# Side-chain swaps in a nanobody against a polymerase beta nucleotidyltransferase domain-containing protein

The target was a polymerase beta nucleotidyltransferase domain-containing protein from the Patescibacteria group.

Target sequence: MNIRTPIELTQPDNELLTPLPIEALILFGSHAQNVASEWSDYDIAVLVKSNLSKQQRKQIYDKVYDLVSKKINRLVDIDIVFLPEAPMELQNHVAKYGKVLYEQNAQVFPRFRESVMRNYADFAPLRQIFQNATLARITP

Starting nanobody, numbered sequentially rather than by an antibody scheme: QVQLVESGGGLVRTGGSLRLSCAASGSDYGITLVKWYRQAPGLQREWIATIDFRGRTEYASSVEGRFTGSRENEETVYLYLNNLEPEDTAVYYCEVSLRSTYENYWGQGTQVTVSS

Predicted complex (target, then binder):
Amino acid sequence: MNIRTPIELTQPDNELLTPLPIEALILFGSHAQNVASEWSDYDIAVLVKSNLSKQQRKQIYDKVYDLVSKKINRLVDIDIVFLPEAPMELQNHVAKYGKVLYEQNAQVFPRFRESVMRNYADFAPLRQIFQNATLARITP
Amino acid sequence: QVQLVESGGGLVRTGGSLRLSCAASGSDYGITLVKWYRQAPGLQREWIATIDFRGRTEYASSVEGRFTGSRENEETVYLYLNNLEPEDTAVYYCEVSLRSTYENYWGQGTQVTVSS
């Protein structure tokens, strides 16, 4: 039985987020892939504008938690991940399967996807350069 | 490292009460969600209660009306067990989620024994 309501933020919800240095909120994981049960955790990725202090991160975390918790009926885990600090594999997963809940403008998520795809592809050449440098000593 | 300590278990007569606590230490961040479970010998672990960081609670039907969860502060959550029956005899565990992590943490468990 699928009784979960999709998370949708309203205009008043967006107004609570606008003053914060949040570029986007992205649902990922089982709920974004439509394979969740009523007991499944919610996975939320936060894309932030710049380097944030620990205090700013706590404020953002608490606000996002409050907003999401009000949209769900069951008390399940809400896992909040700050994308700049996440492993590349997780960033790639969010870029591939994520559903946008909020973005500051329509270009935010597409630019994130492009950046992730570029960085992910760049990893392979760096691995090759390291191997070549081992054989040939030092390149620069 | 994060450490969880459950406490408050013990031996009590039927009809008695206990207060269990679940406390997190070694973290700069507070508890966002606590789930309580219990496991009697030879039985499967049973979810019994959830308390979130806003103080909202949810209970299994087996304990609703008798058990009450509450948040003391960012690091400690209580579970009050009232009108205890021999069937409540079990090891009680808490599982916590913390504000800054994506892993859950489990305590070692606290024994509750209800005698006739």
């Amino acid at each position: 039985m699928n009784i979960r309501t999709p998370i949708e933020l309203t205009q008043p919800d967006n107004e609570l987020l606008t003053p914060l240095p949040i570029e986007a909120l992205i649902l990922f994981g089982s709920h974004a892939q439509n394979v969740a049960s009523e007991w499944s955790d919610y996975d939320i990725a936060v894309l932030v504008k710049s380097n944030l202090s620990k205090q700013q991160r706590k404020q953002i975390y608490d606000k996002v938690y409050d907003l999401v918790s009000k949209k769900i009926n069951r008390l399940v885990d809400i896992d909040i991940v700050f994308l700049p600090e996440a492993p590349m594999e997780l960033q790639n997963h969010v870029a591939k399967y994520g559903k946008v809940l909020y973005e500051q403008n329509a270009q935010v998520f597409p630019r994130f996807r492009e950046s992730v795809m570029r960085n992910y592809a760049d990893f392979a050449p760096l691995r090759q350069i390291f191997q070549n440098a081992t054989l040939a000593r030092i390149t620069p | 490292q994060v450490q969880l300590v459950e406490s408050g278990g013990g031996l009590v007569r039927t009809g008695g009460s206990l207060r269990l606590s679940c406390a997190a230490s070694g973290s700069d961040y507070g508890i966002t969600l606590v789930k309580w479970y219990r496991q009697a010998p030879g039985l499967q672990r049973e979810w019994i209660a959830t308390i979130d960081f806003r103080g909202r609670t949810e209970y299994a039907s087996s304990v609703e009306g008798r058990f009450t969860g509450s948040r003391e502060n960012e690091e400690t959550v209580y579970l009050y067990l009232n009108n205890l029956e021999p069937e409540d005899t079990a090891v009680y565990y808490c599982e916590v989620s913390l504000r800054s992590t994506y892993e859950n943490y489990w305590g070692q468990g606290t024994q509750v024994t209800v005698s006739s």

All structures and binding outcomes described here were computed, not measured.

1. The predicted verdict on L33M+K35E was greatly reduced binding. In the parent sequence, Leu33 of CDR1 lay against the target's loop residues Val76 and Asp77, while the binder's Lys35 formed a salt bridge with Asp77. The mutant could not be placed reliably on the target. Glutamate would turn that attraction into repulsion, and methionine might fit the loop less well, but their effects could not be separated.

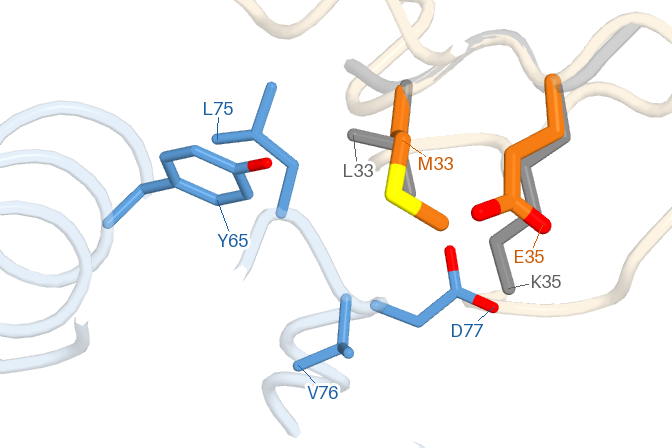
L33M+K35E laid onto the parent's pose near target Tyr65, Leu75, Val76 and Asp77, with old side chains gray, new ones orange and target residues blue. Dashes in these pictures mark polar contacts in a single prediction; the text counts only contacts that most of the models share.

2. When K35M+R56F was introduced, predicted binding weakened sharply, again with no dependable binding mode. Methionine could not replace the salt bridge from Lys35 to target Asp77. In CDR2, Arg56 had rested on target Leu75 and hydrogen-bonded to the backbone of target Ser69, a bond that phenylalanine cannot make. Either swap could have been responsible.

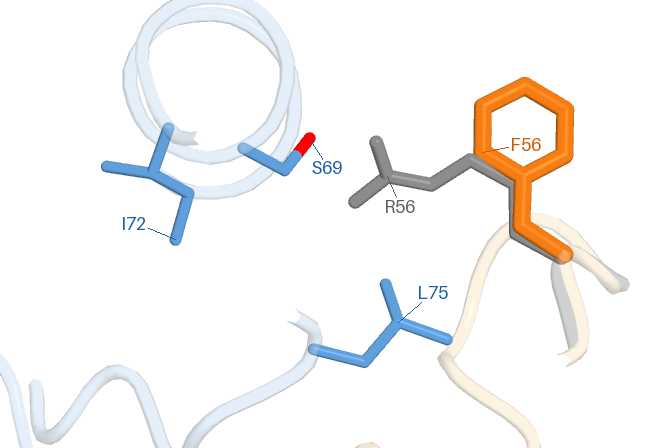
R56F laid onto the parent's pose, with target Ser69, Ile72 and Leu75.

3. Under F53Y+Y102R, predicted affinity went up. Phe53 of CDR2 had touched only Tyr65 on the target's helix, whereas Tyr53 also packed against Tyr61 and Asp62 and hydrogen-bonded to Asp62. In CDR3, Tyr102 had made no lasting contact, but Arg102 formed salt bridges with the target's strand residues Asp43 and Asp79 and lay against Asp79 and Val81. Both swaps thus offered partners to acidic groups, and either or both may have helped. Although salt bridges from binder Glu74 to target Lys58 and from binder Arg99 to target Asp62 were lost, this mutant became the parent sequence.

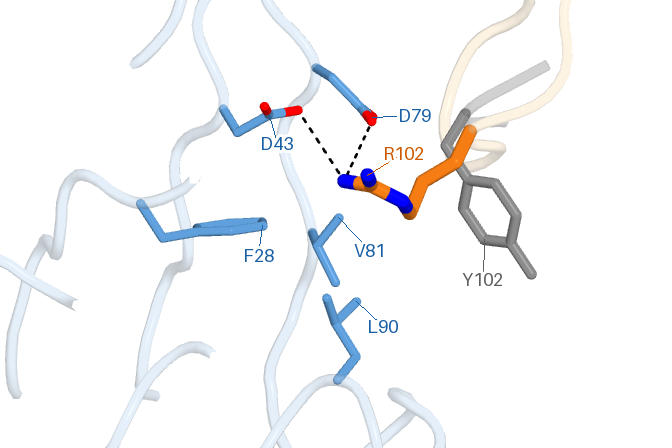
Y102R, with target Phe28, Asp43, Asp79, Val81 and Leu90.

4. The verdict on R56H was reduced binding in the prediction. Histidine kept the contact with target Leu75, so the immediate contacts did not explain the decline. Elsewhere, the binder's Arg102 lost its packing on target Asp79 and Val81, while its Arg54 met target Tyr65 and its Glu74 regained target Lys58. The longer, charged arginine may have supported a better overall fit, and it was retained.

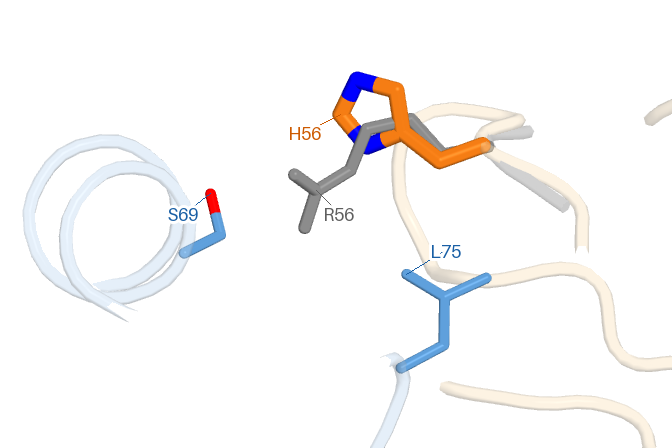
R56H, with target Ser69 and Leu75.

5. With R99D in the binder, binding was predicted to improve. Arg99 of CDR3 had packed against target Lys58 and Tyr61, placing its positive charge beside that of the lysine. Asp99 kept the Tyr61 contact and formed no salt bridge, so relief of repulsion was a likely benefit. The binder's Tyr29 also settled against target Lys58 and Tyr61, and its Arg54 against Tyr65, although binder Thr32 left Tyr61 and binder Ser97 lost a hydrogen bond to target Asp77. The swap was carried forward.

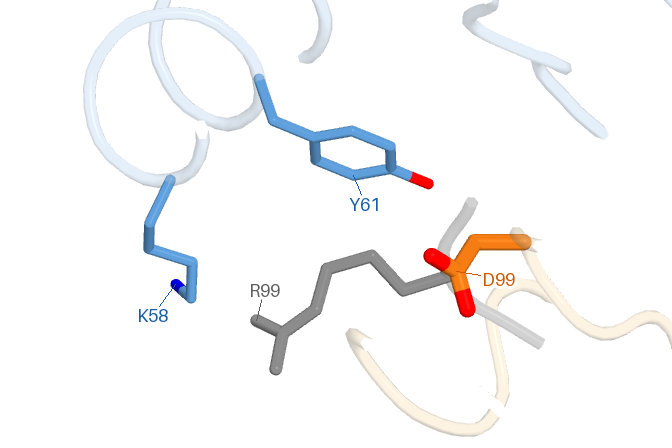
R99D, with target Lys58 and Tyr61.

6. Under Y53L+R102K, computed affinity fell steeply, and no convincing complex emerged. Tyr53 had packed against target Tyr61, Asp62 and Tyr65, with hydrogen bonds to Lys58 and Asp62; leucine has neither its ring nor its hydroxyl. Arg102 had touched target Phe28 and bridged Asp43 and Asp79. Lysine preserved the charge but lacked the broad guanidinium group that suits paired carboxylates. The loss could not be assigned to either swap alone.

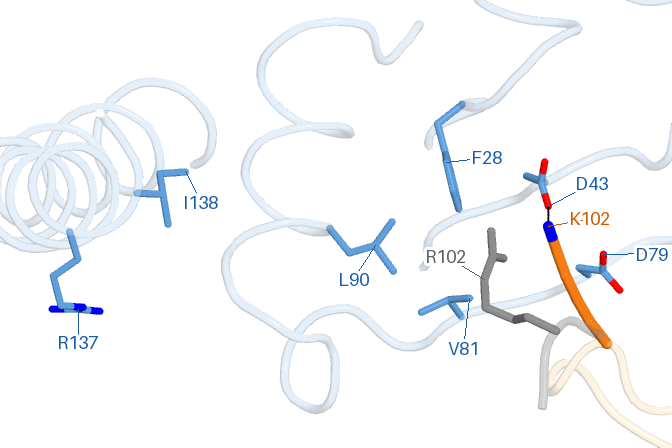
R102K, with target Phe28, Asp43, Asp79, Val81, Leu90, Arg137 and Ile138.

7. For T32L, the computed verdict was much weaker binding. Thr32 of CDR1 had hydrogen-bonded to target Asp77. Leucine packed against target Tyr61 instead, and the binder's Ser97 took up a hydrogen bond to Asp77. These gains did not compensate, which suggested that a small polar residue suited this spot beside the acidic loop residue better than a larger hydrophobic one.

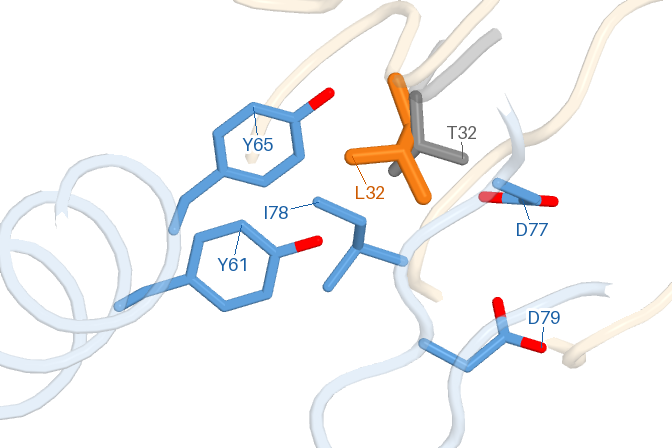
T32L, with target Tyr61, Tyr65, Asp77, Ile78 and Asp79.

8. Introducing Y29Q+E103W was predicted to weaken binding greatly. The ring of Tyr29 in CDR1 had covered target Lys58 and Tyr61, whereas glutamine found no consistent partner. Position 103 in CDR3 made no stable contact as either glutamate or tryptophan, and binder Ser97 again gained a hydrogen bond to target Asp77. Lost aromatic packing was the more evident explanation, though an indirect effect of the tryptophan remained possible.

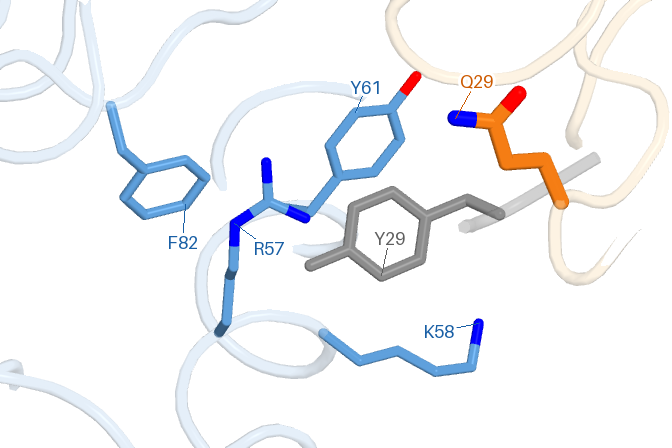
Y29Q, with target Arg57, Lys58, Tyr61 and Phe82.

9. Under R54Q, modelled affinity went down. Arg54 of CDR2 had lain along the target's helix at Asp62 and Tyr65 and formed a salt bridge with Asp66. Glutamine kept the Tyr65 contact and hydrogen-bonded to target Asp66 and Ser69. Neutral hydrogen bonds were apparently an inadequate substitute for a long, positive side chain on this acidic stretch, so Arg54 stayed.

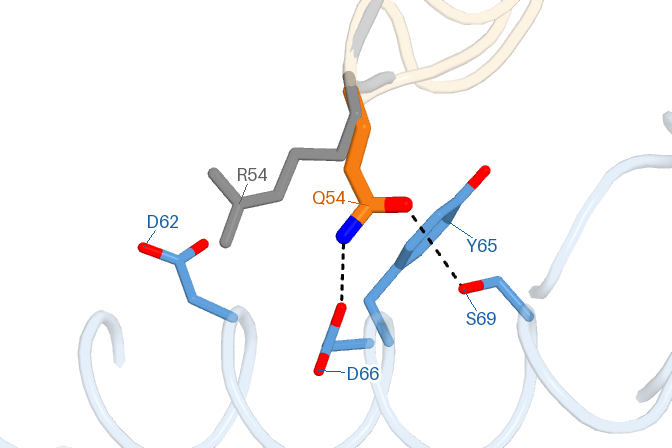
R54Q, with target Asp62, Tyr65, Asp66 and Ser69.

10. The predicted verdict on S100N was improved binding. Neither serine nor asparagine at this CDR3 position made a persistent contact with the target, so the contacts did not account for the gain. An effect on the shape of the loop was conceivable but unproven. The mutant became the parent sequence.

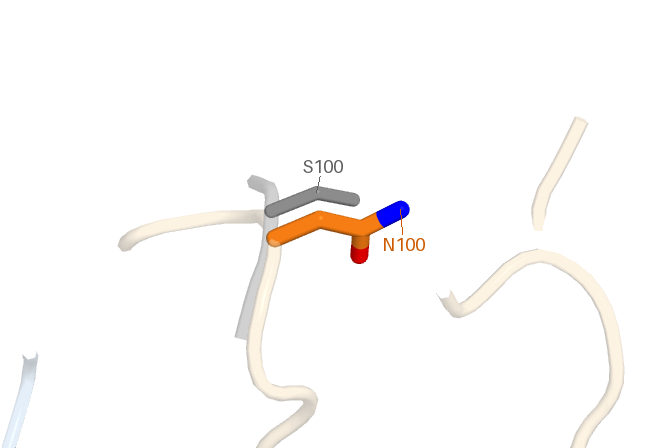
S100N, with no target residue close enough to be drawn.

11. When Y29G+S97G was introduced, predicted binding weakened severely. Tyr29 had packed against target Arg57, Lys58 and Tyr61, and Ser97 of CDR3 against target Asp77; neither glycine held a contact. Hydrogen bonds from binder Thr32 to target Asp77 and from binder Asp52 to target Tyr65 also disappeared, as did the packing of binder Arg54 on Tyr65. New contacts from the binder's Thr32, Asp52 and Glu74 to the target's Tyr61, Leu75 and Lys58, respectively, did not make up the difference.

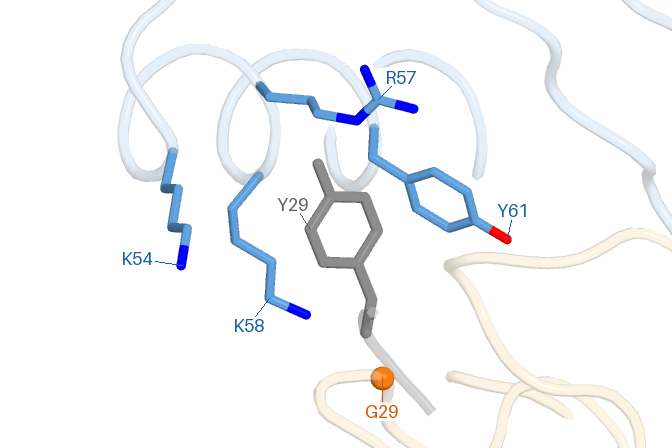
Y29G, with target Lys54, Arg57, Lys58 and Tyr61.

12. Under S97G alone, predicted affinity held roughly steady, and the parent sequence was kept. Glycine only grazed target Asp77, where serine had packed. The binder's Thr32, Asp52 and Arg54 lost the same contacts as in the preceding mutant, while Asp52 gained packing on target Leu75 and Arg102 on target Asp79 and Val81. Since those losses were tolerable here, the comparison pointed to removal of the Tyr29 ring as the main cause of the double mutant's decline.

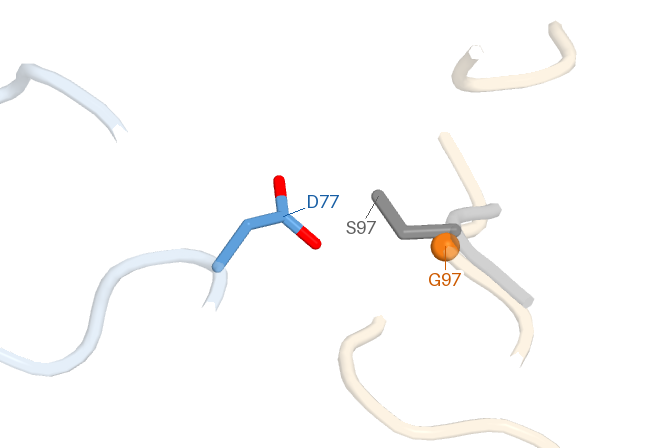
S97G, with target Asp77.

13. The verdict on L33P+R56S was a large drop in predicted binding, with no trustworthy placement on the target. Both swaps shortened side chains that had rested on the same target loop, Leu33 on Val76 and Asp77 and Arg56 on Leu75. Proline may also have distorted the CDR1 backbone. The individual contributions were not resolved.

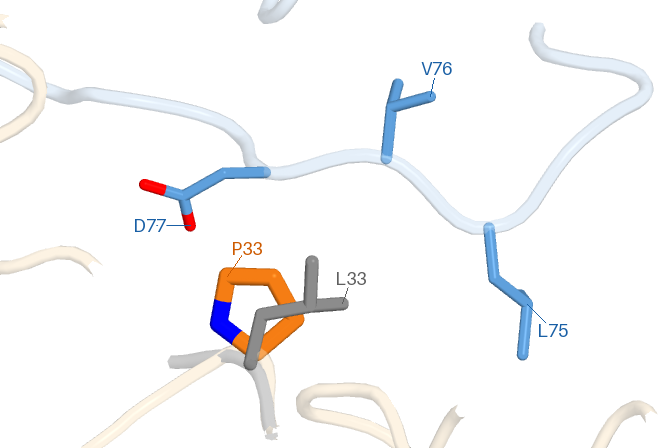
L33P laid onto the parent's pose, with target Leu75, Val76 and Asp77.

14. With Y53N in the binder, binding was expected to weaken greatly. Tyr53 had spanned target Tyr61, Asp62 and Tyr65 and hydrogen-bonded to Asp62, but asparagine reached only Tyr65. The nanobody shifted, pulling its Tyr29 off target Lys58 and Tyr61 and breaking the bond from its Thr32 to target Asp77. Thr32 now met target Tyr65 and binder Lys35 paired with Asp77, but binder Arg54 came near the like charge of target Lys70. Polarity alone seemed insufficient at position 53, where the large ring probably helped seat the binder on the helix.

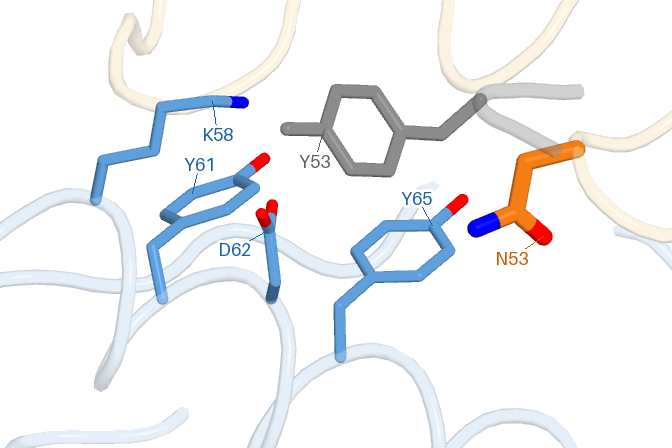
Y53N, with target Lys58, Asp62, Tyr61 and Tyr65.

15. Under L33N, computed affinity went down sharply. Asparagine kept leucine's contact with target Asp77 but lost the one with Val76, and the nanobody again moved. Its Tyr29 left target Tyr61, its Thr50 left target Leu75, and its Thr32 exchanged the hydrogen bond to Asp77 for packing on Tyr61. A salt bridge from binder Lys35 to Asp77 did not rescue the mutant. Because asparagine is close to leucine in size, the result suggested a need for a nonpolar surface against the valine.

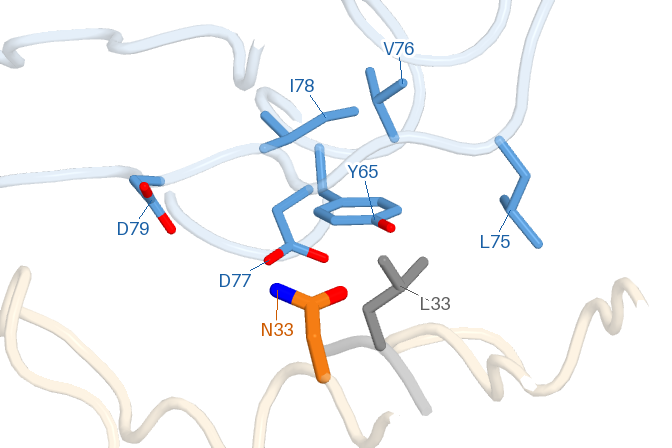
L33N, with target Tyr65, Leu75, Val76, Asp77, Ile78 and Asp79.

16. The modelled verdict on L33A was greatly reduced binding, and the position of the nanobody became uncertain. Alanine was nonpolar but presumably too short to cover target Val76 and Asp77 as leucine had. Taken with the asparagine mutant, this implied that position 33 needed both bulk and hydrophobic character.

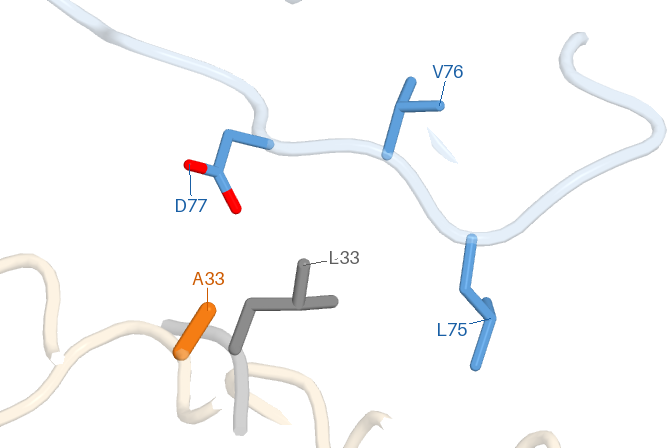
L33A laid onto the parent's pose, with target Leu75, Val76 and Asp77.

17. When D52N was introduced, predicted binding stayed about the same. Asp52 of CDR2 had hydrogen-bonded to target Tyr65, and asparagine preserved that bond with a side chain of similar shape. The negative charge therefore appeared dispensable. The parent sequence was left unchanged.

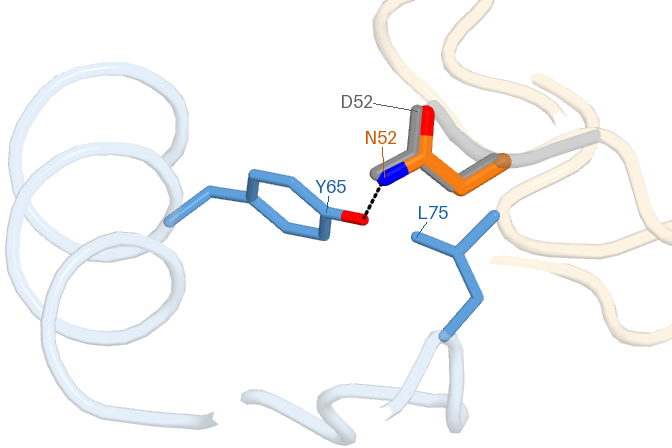
D52N, with target Tyr65 and Leu75.

The best design overall was the tenth mutant, which carried F53Y+R99D+S100N+Y102R. It was predicted to bind far better than the starting nanobody, and its interface was modelled with confidence.

Final sequence: QVQLVESGGGLVRTGGSLRLSCAASGSDYGITLVKWYRQAPGLQREWIATIDYRGRTEYASSVEGRFTGSRENEETVYLYLNNLEPEDTAVYYCEVSLDNTRENYWGQGTQVTVSS

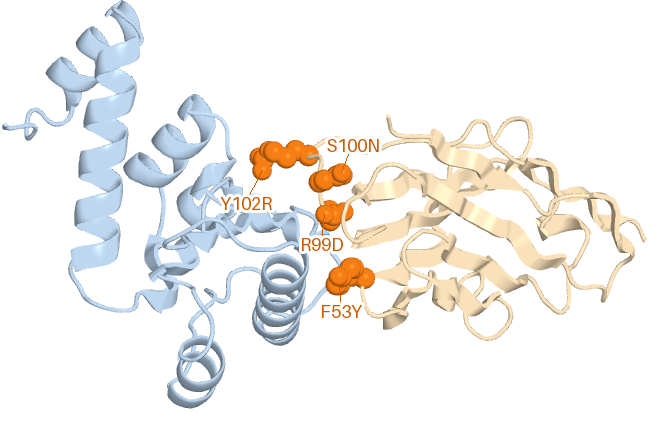
The whole final complex, with the target pale blue, the binder pale orange and the side chains that differ from the start shown as orange spheres.

Along the target's helix, the predictions favored aromatic packing with well-placed polar groups. Binder Tyr29 covered target Arg57, Lys58 and Tyr61, and binder Tyr53 spanned Tyr61, Asp62 and Tyr65 while hydrogen-bonding to Asp62. Charge was best matched locally: arginine at binder position 54 for target Asp66, but aspartate rather than arginine at position 99, near target Lys58. Either aspartate or asparagine at binder position 52 served as a partner for target Tyr65.

On the target's loop from Arg74 to Asp77, the predictions favored binder Leu33 against Val76 and the small, polar Thr32 beside Asp77. Target Leu75 was covered by the binder's Thr50, Arg56 and Glu58, the last also pairing with target Arg74. The target's Asp43 and Asp79 were met by binder Arg102, although that residue was only ever changed together with position 53. Asparagine was preferred at binder position 100 for no evident reason, and position 97 tolerated glycine.

The changes to avoid, by these predictions, were removing the ring at binder position 29 or 53, making position 33 small or polar, putting a bulky hydrophobic residue at 32, and giving up the arginine at 54 or 56. New contacts elsewhere did not compensate for such changes.